The target is the PH domain of human Citron Rho-interacting kinase.

Target sequence: SLHLEGWMKVPRNNKRGQQGWDRKYIVLEGSKVLIYDNEAREAGQRPVEEFELCLPDGDVSIHGAVGASELANTAKADVPYILKMESHPHTTCWPGRTLYLLAPSFPDKQRWVTALESVVA

Starting minibinder: MRLEVSLRRGKPEAADGEHRYVELRAILEDGRTITAVAITANEALVMLVKEALAHGEPSLVEEIRRLAEEVRRRVEELIRAQ

Predicted starting complex, target first:
């Protein structure tokens, strides 16, 4: 049903916190977000991560804007292009509880926010 | 507090043409600054409230809300001046 894909950046995290951004190929397929290291729709490649947005007892929020202080090592000029998906505490165990995506343009960000909001609504 | 409103050049895109973003800079009485950036004035105002709370300044929320319409008008003026 709903499908969107494209290159975006995700936070590179270690035990000292966010240390920059990594370019990943992001796929929205139905109610799932799949993250690949490359344009990994070639035969047999698995996503690095997979997130289900519509868990039976889940509650995911999509935010089309983030605060400048939410992320370390992030240029001020990048902040307007960041969206986040936040899973509320009583409902989820995905890594990081919050996924930030840095879109390459404002139209791309809005396209992704709109698509993600339609899935979690 | 005193609130400064700016338009900044954003990321260009080959397909998008012109890009810009709003910067709000709140200057507190003790000299600290709280900054919020977003594509639109409304988003920037929302982010400024969130930044004020994150910096332990909940008393600024009402002041930011009182200034909201003035910020929107200032952003419109800045856009027209480009």
């Amino acid at each position: 049903s709903l499908h969107l894909e494209g290159w975006m950046k995700v936070p590179r995290n270690n035990k000292r916190g966010q240390q920059g951004w990594d370019r990943k190929y992001i796929v929205l397929e139905g109610s799932k977000v799949l993250i690949y290291d490359n344009e990994a729709r070639e035969a047999g490649q698995r996503p690095v991560e997979e997130f289900e947005l519509c868990l039976p007892d889940g509650d995911v929020s999509i935010h089309g804007a983030v605060g400048a202080s939410e992320l370390a090592n992030t240029a001020k000029a990048d902040v307007p292009y960041i969206l986040k998906m936040e899973s509320h505490p009583h409902t989820t165990c995905w890594p990081g509880r919050t996924l930030y995506l840095l879109a390459p343009s404002f139209p791309d960000k809005q396209r992704w926010v709109t698509a993600l909001e339609s899935v979690v609504a | 507090m005193r609130l400064e409103v700016s338009l900044r050049r954003g990321k260009p895109e080959a397909a998008d043409g012109e890009h810009r973003y709003v910067e709000l800079r709140a200057i507190l009485e003790d000299g600290r600054t709280i900054t919020a950036v977003a594509i639109t004035a409304n988003e920037a105002l929302v982010m400024l409230v969130k930044e004020a709370l994150a910096h332990g300044e909940p008393s600024l929320v009402e002041e930011i809300r009182r200034l909201a319409e003035e910020v929107r008008r200032r952003v419109e003026e800045l856009i027209r001046a480009q």

Every structure and outcome here is a model's prediction rather than an experimental measurement.

The first variant puts A14S into a binder loop, where A14 has no consistent contact with the target. In this model, the mutation appears to leave the binder better at binding. S14 hydrogen-bonds to the backbone of target A103, and the pose shifts: binder K11 lets go of target D78 and Y81, while binder P12 settles against target A77 and Y81, and binder E13 against target K9. The hydroxyl probably gives the loop a new anchor. This variant becomes the template, the best design so far, on which further mutations are made.

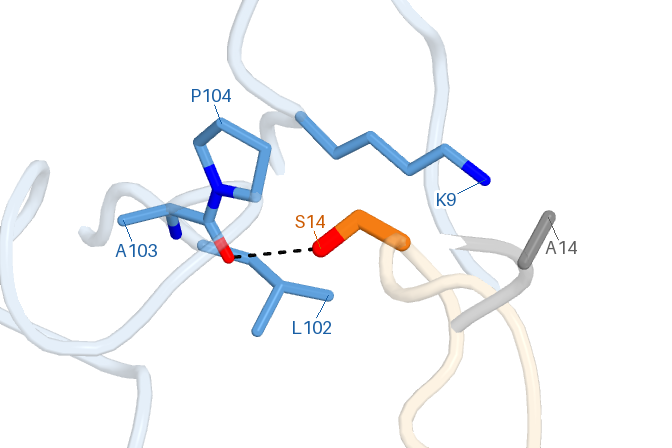
A14S near target K9, L102, A103 and P104 (blue), with the old side chain gray, the new one orange and the old binder laid onto the new pose. Only one of the repeated predictions is pictured each time, with dashes for its possible hydrogen bonds; the text follows the consensus of the predictions, so the two can differ.

E13R reverses the charge next door. Binder E13 lies against target K9 and W21, forms a salt bridge with that lysine, and makes a backbone hydrogen bond to target D78 despite their like charges. The binder bearing E13R is predicted to underperform the template. R13 pairs with target D78 but gives up the glutamate's contacts, and binder E43 meets target A65. The new salt bridge apparently does not repay those losses.

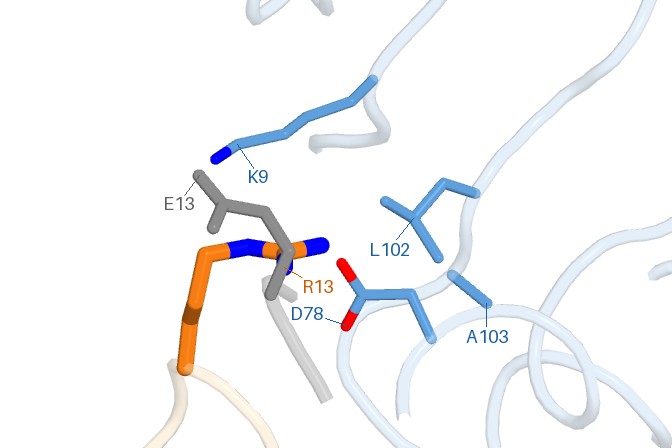
E13R near target K9, D78, L102 and A103, with the old binder laid onto the new pose.

H55Y changes a residue in the binder's first helix that only grazes target S69. I'd call it a predicted loser for binding. The variant cannot be placed reliably on the target, and so slight an original contact does not explain why.

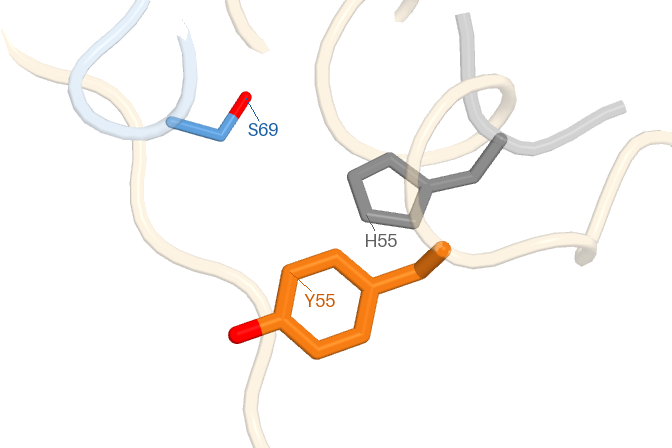
H55Y beside target S69.

G10F adds an aromatic ring to the binder's first strand, where G10 just brushes target A77. For this variant, we'd expect binding to be far weaker than the template's. No dependable binding mode emerges. There may be no room for the ring, or the backbone may need glycine's flexibility leading into the loop.

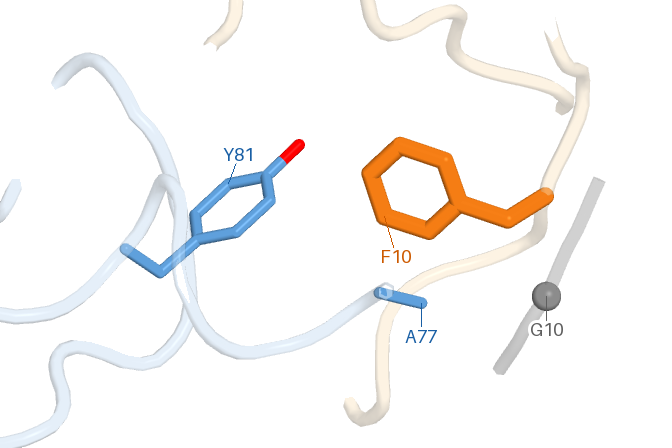
G10F beside target A77 and Y81.

M47R puts a charge in the binder's first helix, where M47 rests on target A65 and V66. In this model, the mutation appears to make binding worse. The binder takes a different pose, in which R47 has no lasting target contact. This small nonpolar patch probably suits methionine better than a charged group that prefers water.

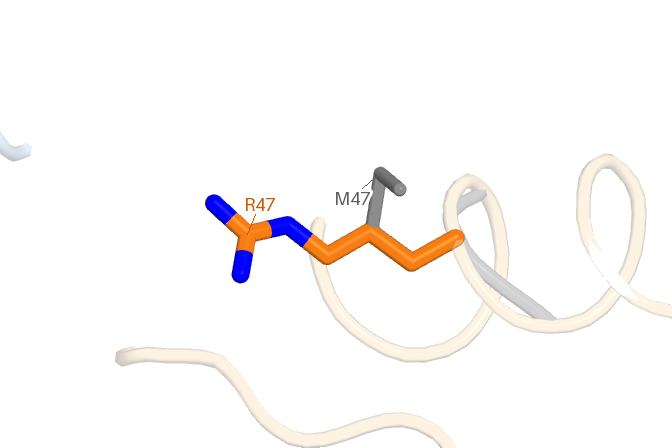
M47R, with the old binder laid onto the new pose and no target residue close enough to draw.

I39G removes a binder loop side chain that, in the starting design, nestles against target P80, Y81 and F106. The binder bearing it is predicted to fall far short of the template. Its position on the target is unresolved. Glycine likely leaves these rings uncovered and may also loosen the loop.

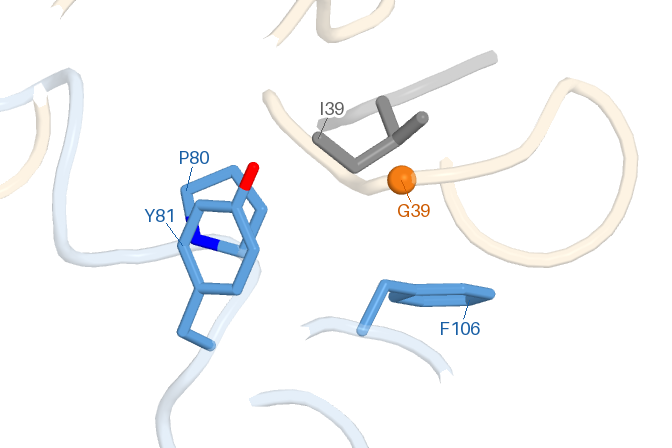
I39G beside target P80, Y81 and F106.

E13S shortens and neutralizes the binder glutamate that touches target K9 and W21 and sits near target D78. I'd call this one a winner for predicted binding. S13 makes backbone hydrogen bonds to target K9 and D78, plus another hydrogen bond to that aspartate, although binder P12 leaves target A77. Arginine also removed the charge repulsion yet fared worse, so the gain probably depends on a short polar side chain that lets the backbone bond to both partners. E13S joins A14S in the template.

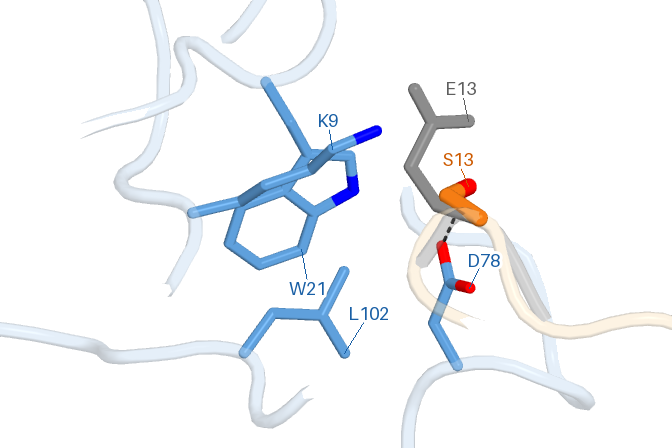
E13S among target K9, W21, D78 and L102.

E43W places a large ring system in the binder's first helix, where E43 lightly touches target F106 and K109. We'd expect much weaker binding than the template's. The model finds no convincing pose. Tryptophan may be too bulky for this edge of the site, but the sparse contacts leave the cause open.

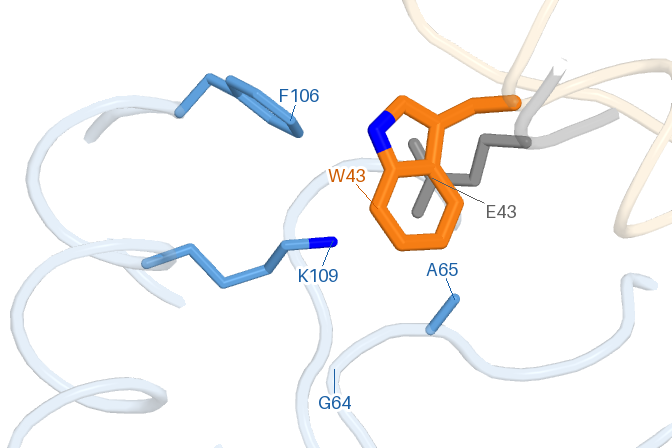
E43W near target G64, A65, F106 and K109.

H19Y enlarges a ring on the binder's second strand, where H19 leans on target Y81. In this model, the mutation appears to leave the binder far better at binding. Y19 keeps that contact, extends over target A77 and P80, and hydrogen-bonds to the backbone of A77. Binder E23 also gains packing against target K76. Tyrosine seems to fit because its ring covers nonpolar surface while its hydroxyl can reach a backbone partner. H19Y is carried into the template.

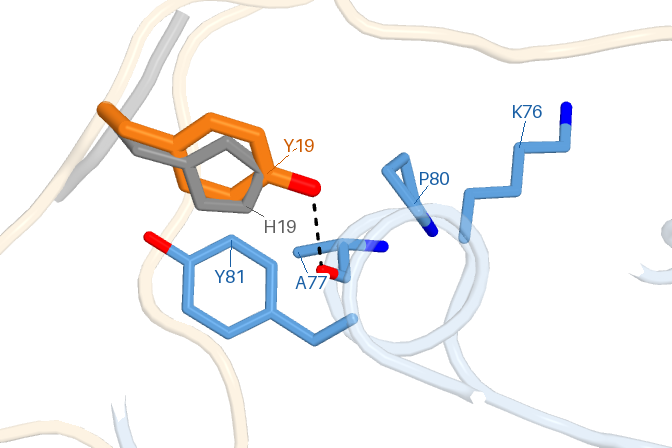
H19Y among target K76, A77, P80 and Y81.

S14Y brings tyrosine to the binder loop, where S14 touches target L102 and hydrogen-bonds to the backbone of target A103. The binder bearing it underperforms the template in the prediction. Y14 spreads over target M8, K9, R23, L102, A103 and P104, and binder A15 gains contacts too. However, the hydrogen bond to target A103 is gone, as are the bond from binder S13 to target K9 and the contact of binder V37 with target P80. The extra packing seems to be worth less than the hydrogen bonds it displaces.

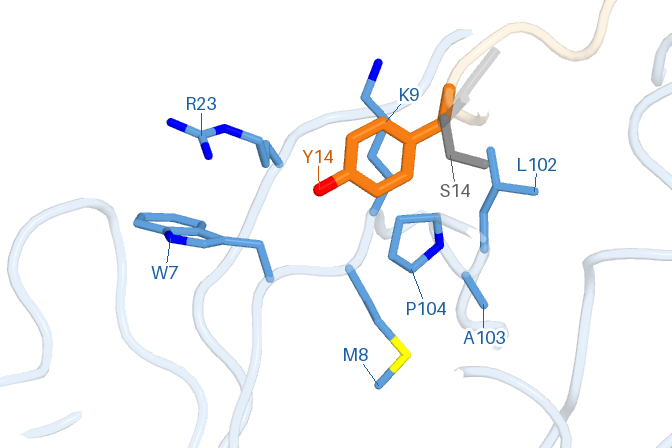
S14Y among target W7, M8, K9, R23, L102, A103 and P104.

A38L enlarges a residue on the binder's third strand that scarcely reaches target P80. I'd call it a heavy loser for predicted binding. L38 finds no regular partner on the target, while binder E23 loses its packing against target K76 and binder E51 gains some against target A68. These small changes hardly explain the drop, though leucine might crowd the binder's own fold.

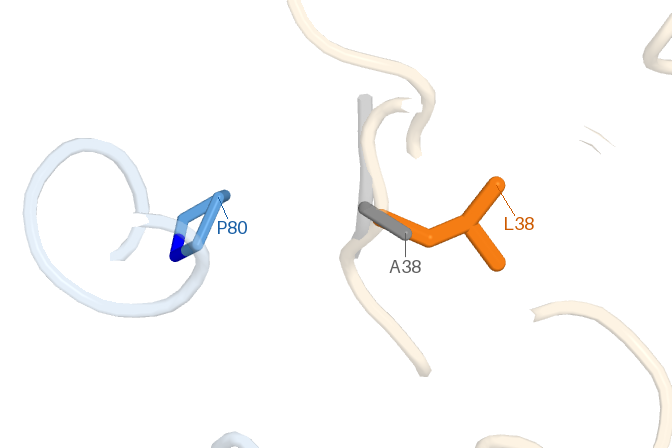
A38L beside target P80.

G10I gives a branched side chain to the binder glycine that skims target A77. For this variant, we'd expect binding far below the template's. As with phenylalanine, no trustworthy pose results. Two differently shaped side chains faring alike suggests a need for glycine's small size or backbone freedom, although smaller replacements are untested.

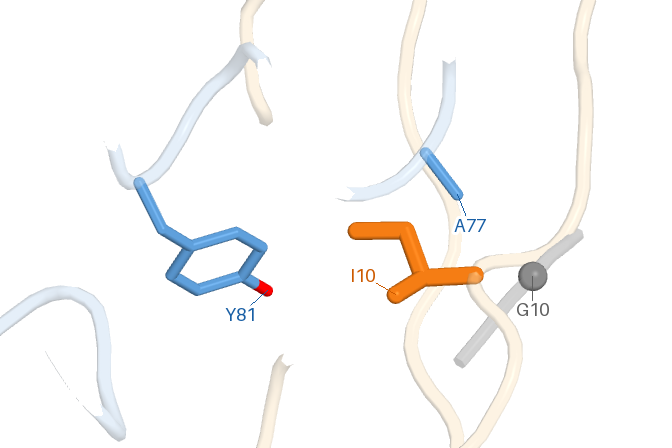
G10I beside target A77 and Y81.

I39M swaps one nonpolar side chain for another where binder I39 now sits against target P80 and F106. In this model, the binder appears no better or worse at binding. M39 touches the same two residues. Together with the glycine result, this suggests that hydrophobic bulk matters more here than exact shape. The template keeps I39.

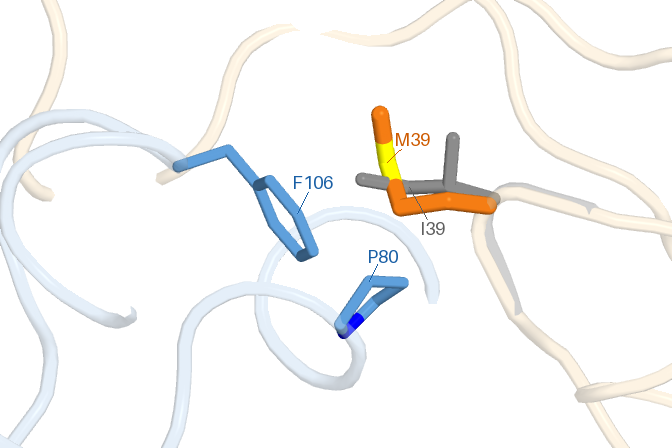
I39M beside target P80 and F106.

P12D replaces the binder loop proline that lies against target Y81. The binder bearing it is predicted to underperform the template by a wide margin. No reliable complex is found. Proline probably both stiffens the loop and offers the aromatic ring a nonpolar face, whereas aspartate does neither and could be repelled by target D78.

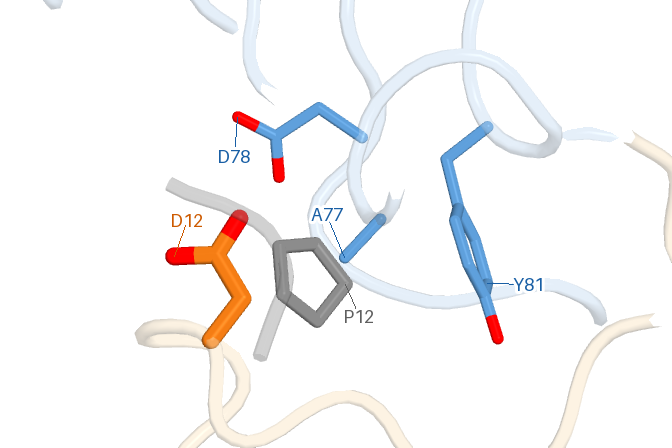
P12D near target A77, D78 and Y81.

Y21R alters the binder's second strand, where Y21 covers target K76 and A77. On the prediction, I'd call it a big loser for binding. The pose is too uncertain to assign contacts. The likely costs are the loss of a flat packing surface and a positive charge brought close to target K76.

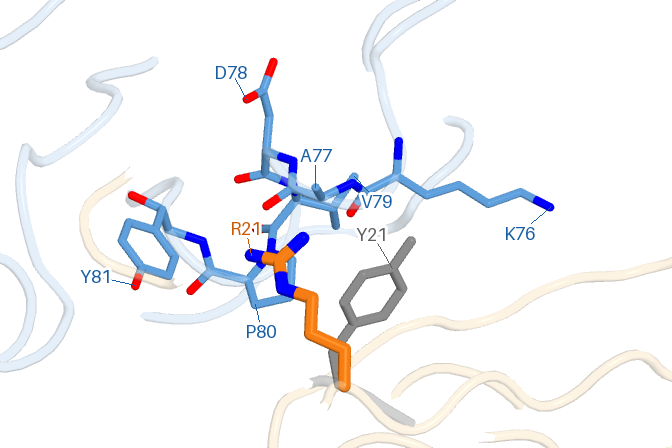
Y21R near target K76, A77, D78, V79, P80 and Y81, with the variant laid onto the template's pose.

E51Y changes a residue in the binder's first helix that rests on target G67 and hydrogen-bonds to the backbone of target A68 and S69, as well as to that serine's side chain. We'd expect binding to be far weaker than the template's. The variant has no well-defined placement. A carboxylate can accept several hydrogen bonds from this target loop at once, which a bulky ring with one hydroxyl probably cannot match.

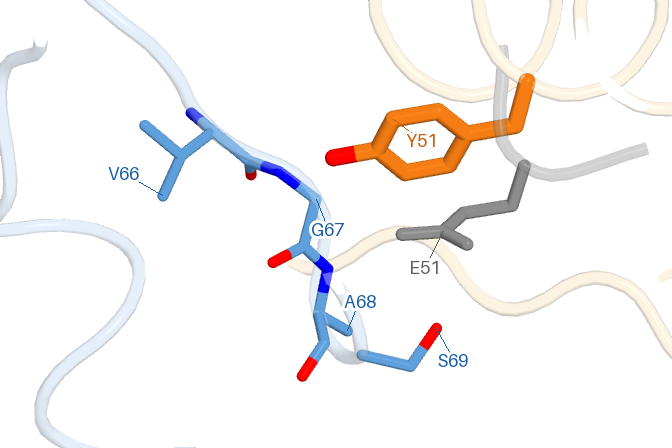
E51Y near target V66, G67, A68 and S69.

The best design overall is A14S/E13S/H19Y, which has a confidently modelled interface and is predicted to bind far better than the starting minibinder.

Final sequence: MRLEVSLRRGKPSSADGEYRYVELRAILEDGRTITAVAITANEALVMLVKEALAHGEPSLVEEIRRLAEEVRRRVEELIRAQ

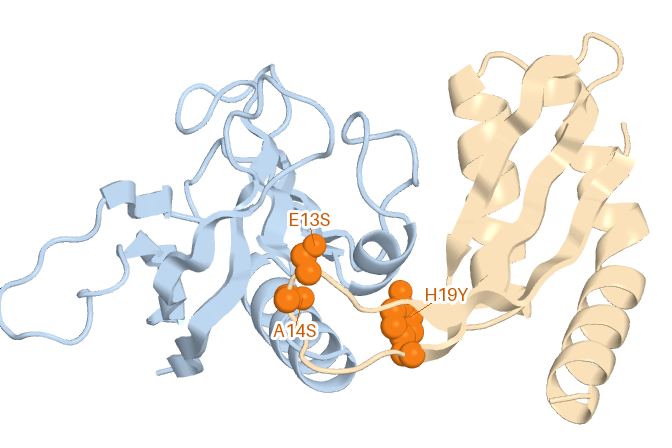
The whole final complex, with the target pale blue, the binder pale orange and the A14S/E13S/H19Y side chains as orange spheres.

The predictions favor a binder that covers the target's K76 to Y81 stretch and nearby F106 with aromatic and nonpolar side chains. On the binder, that means tyrosines at 19 and 21, proline at 12, valine at 37, and isoleucine or methionine at 39. Binder Y19 adds a hydrogen bond to the target backbone, and binder E23 a salt bridge to target K76. Around this center, the predictions favor small polar residues at binder positions 13 and 14, where serines bond to target K9, D78 and A103. Along the target's A65 to S69 loop, they favor the binder's nonpolar M47 and the carboxylate of its E51.

The changes to avoid in the binder, by these predictions, are bulky residues at the lightly touching positions 10, 38, 43 and 55, charges in place of the packing residues at 12, 21 and 47, and removal of the side chain at 39. Large replacements that disrupt hydrogen bonds at 13, 14 or 51 are also disfavored, even when, as at 14, the new residue touches more of the target.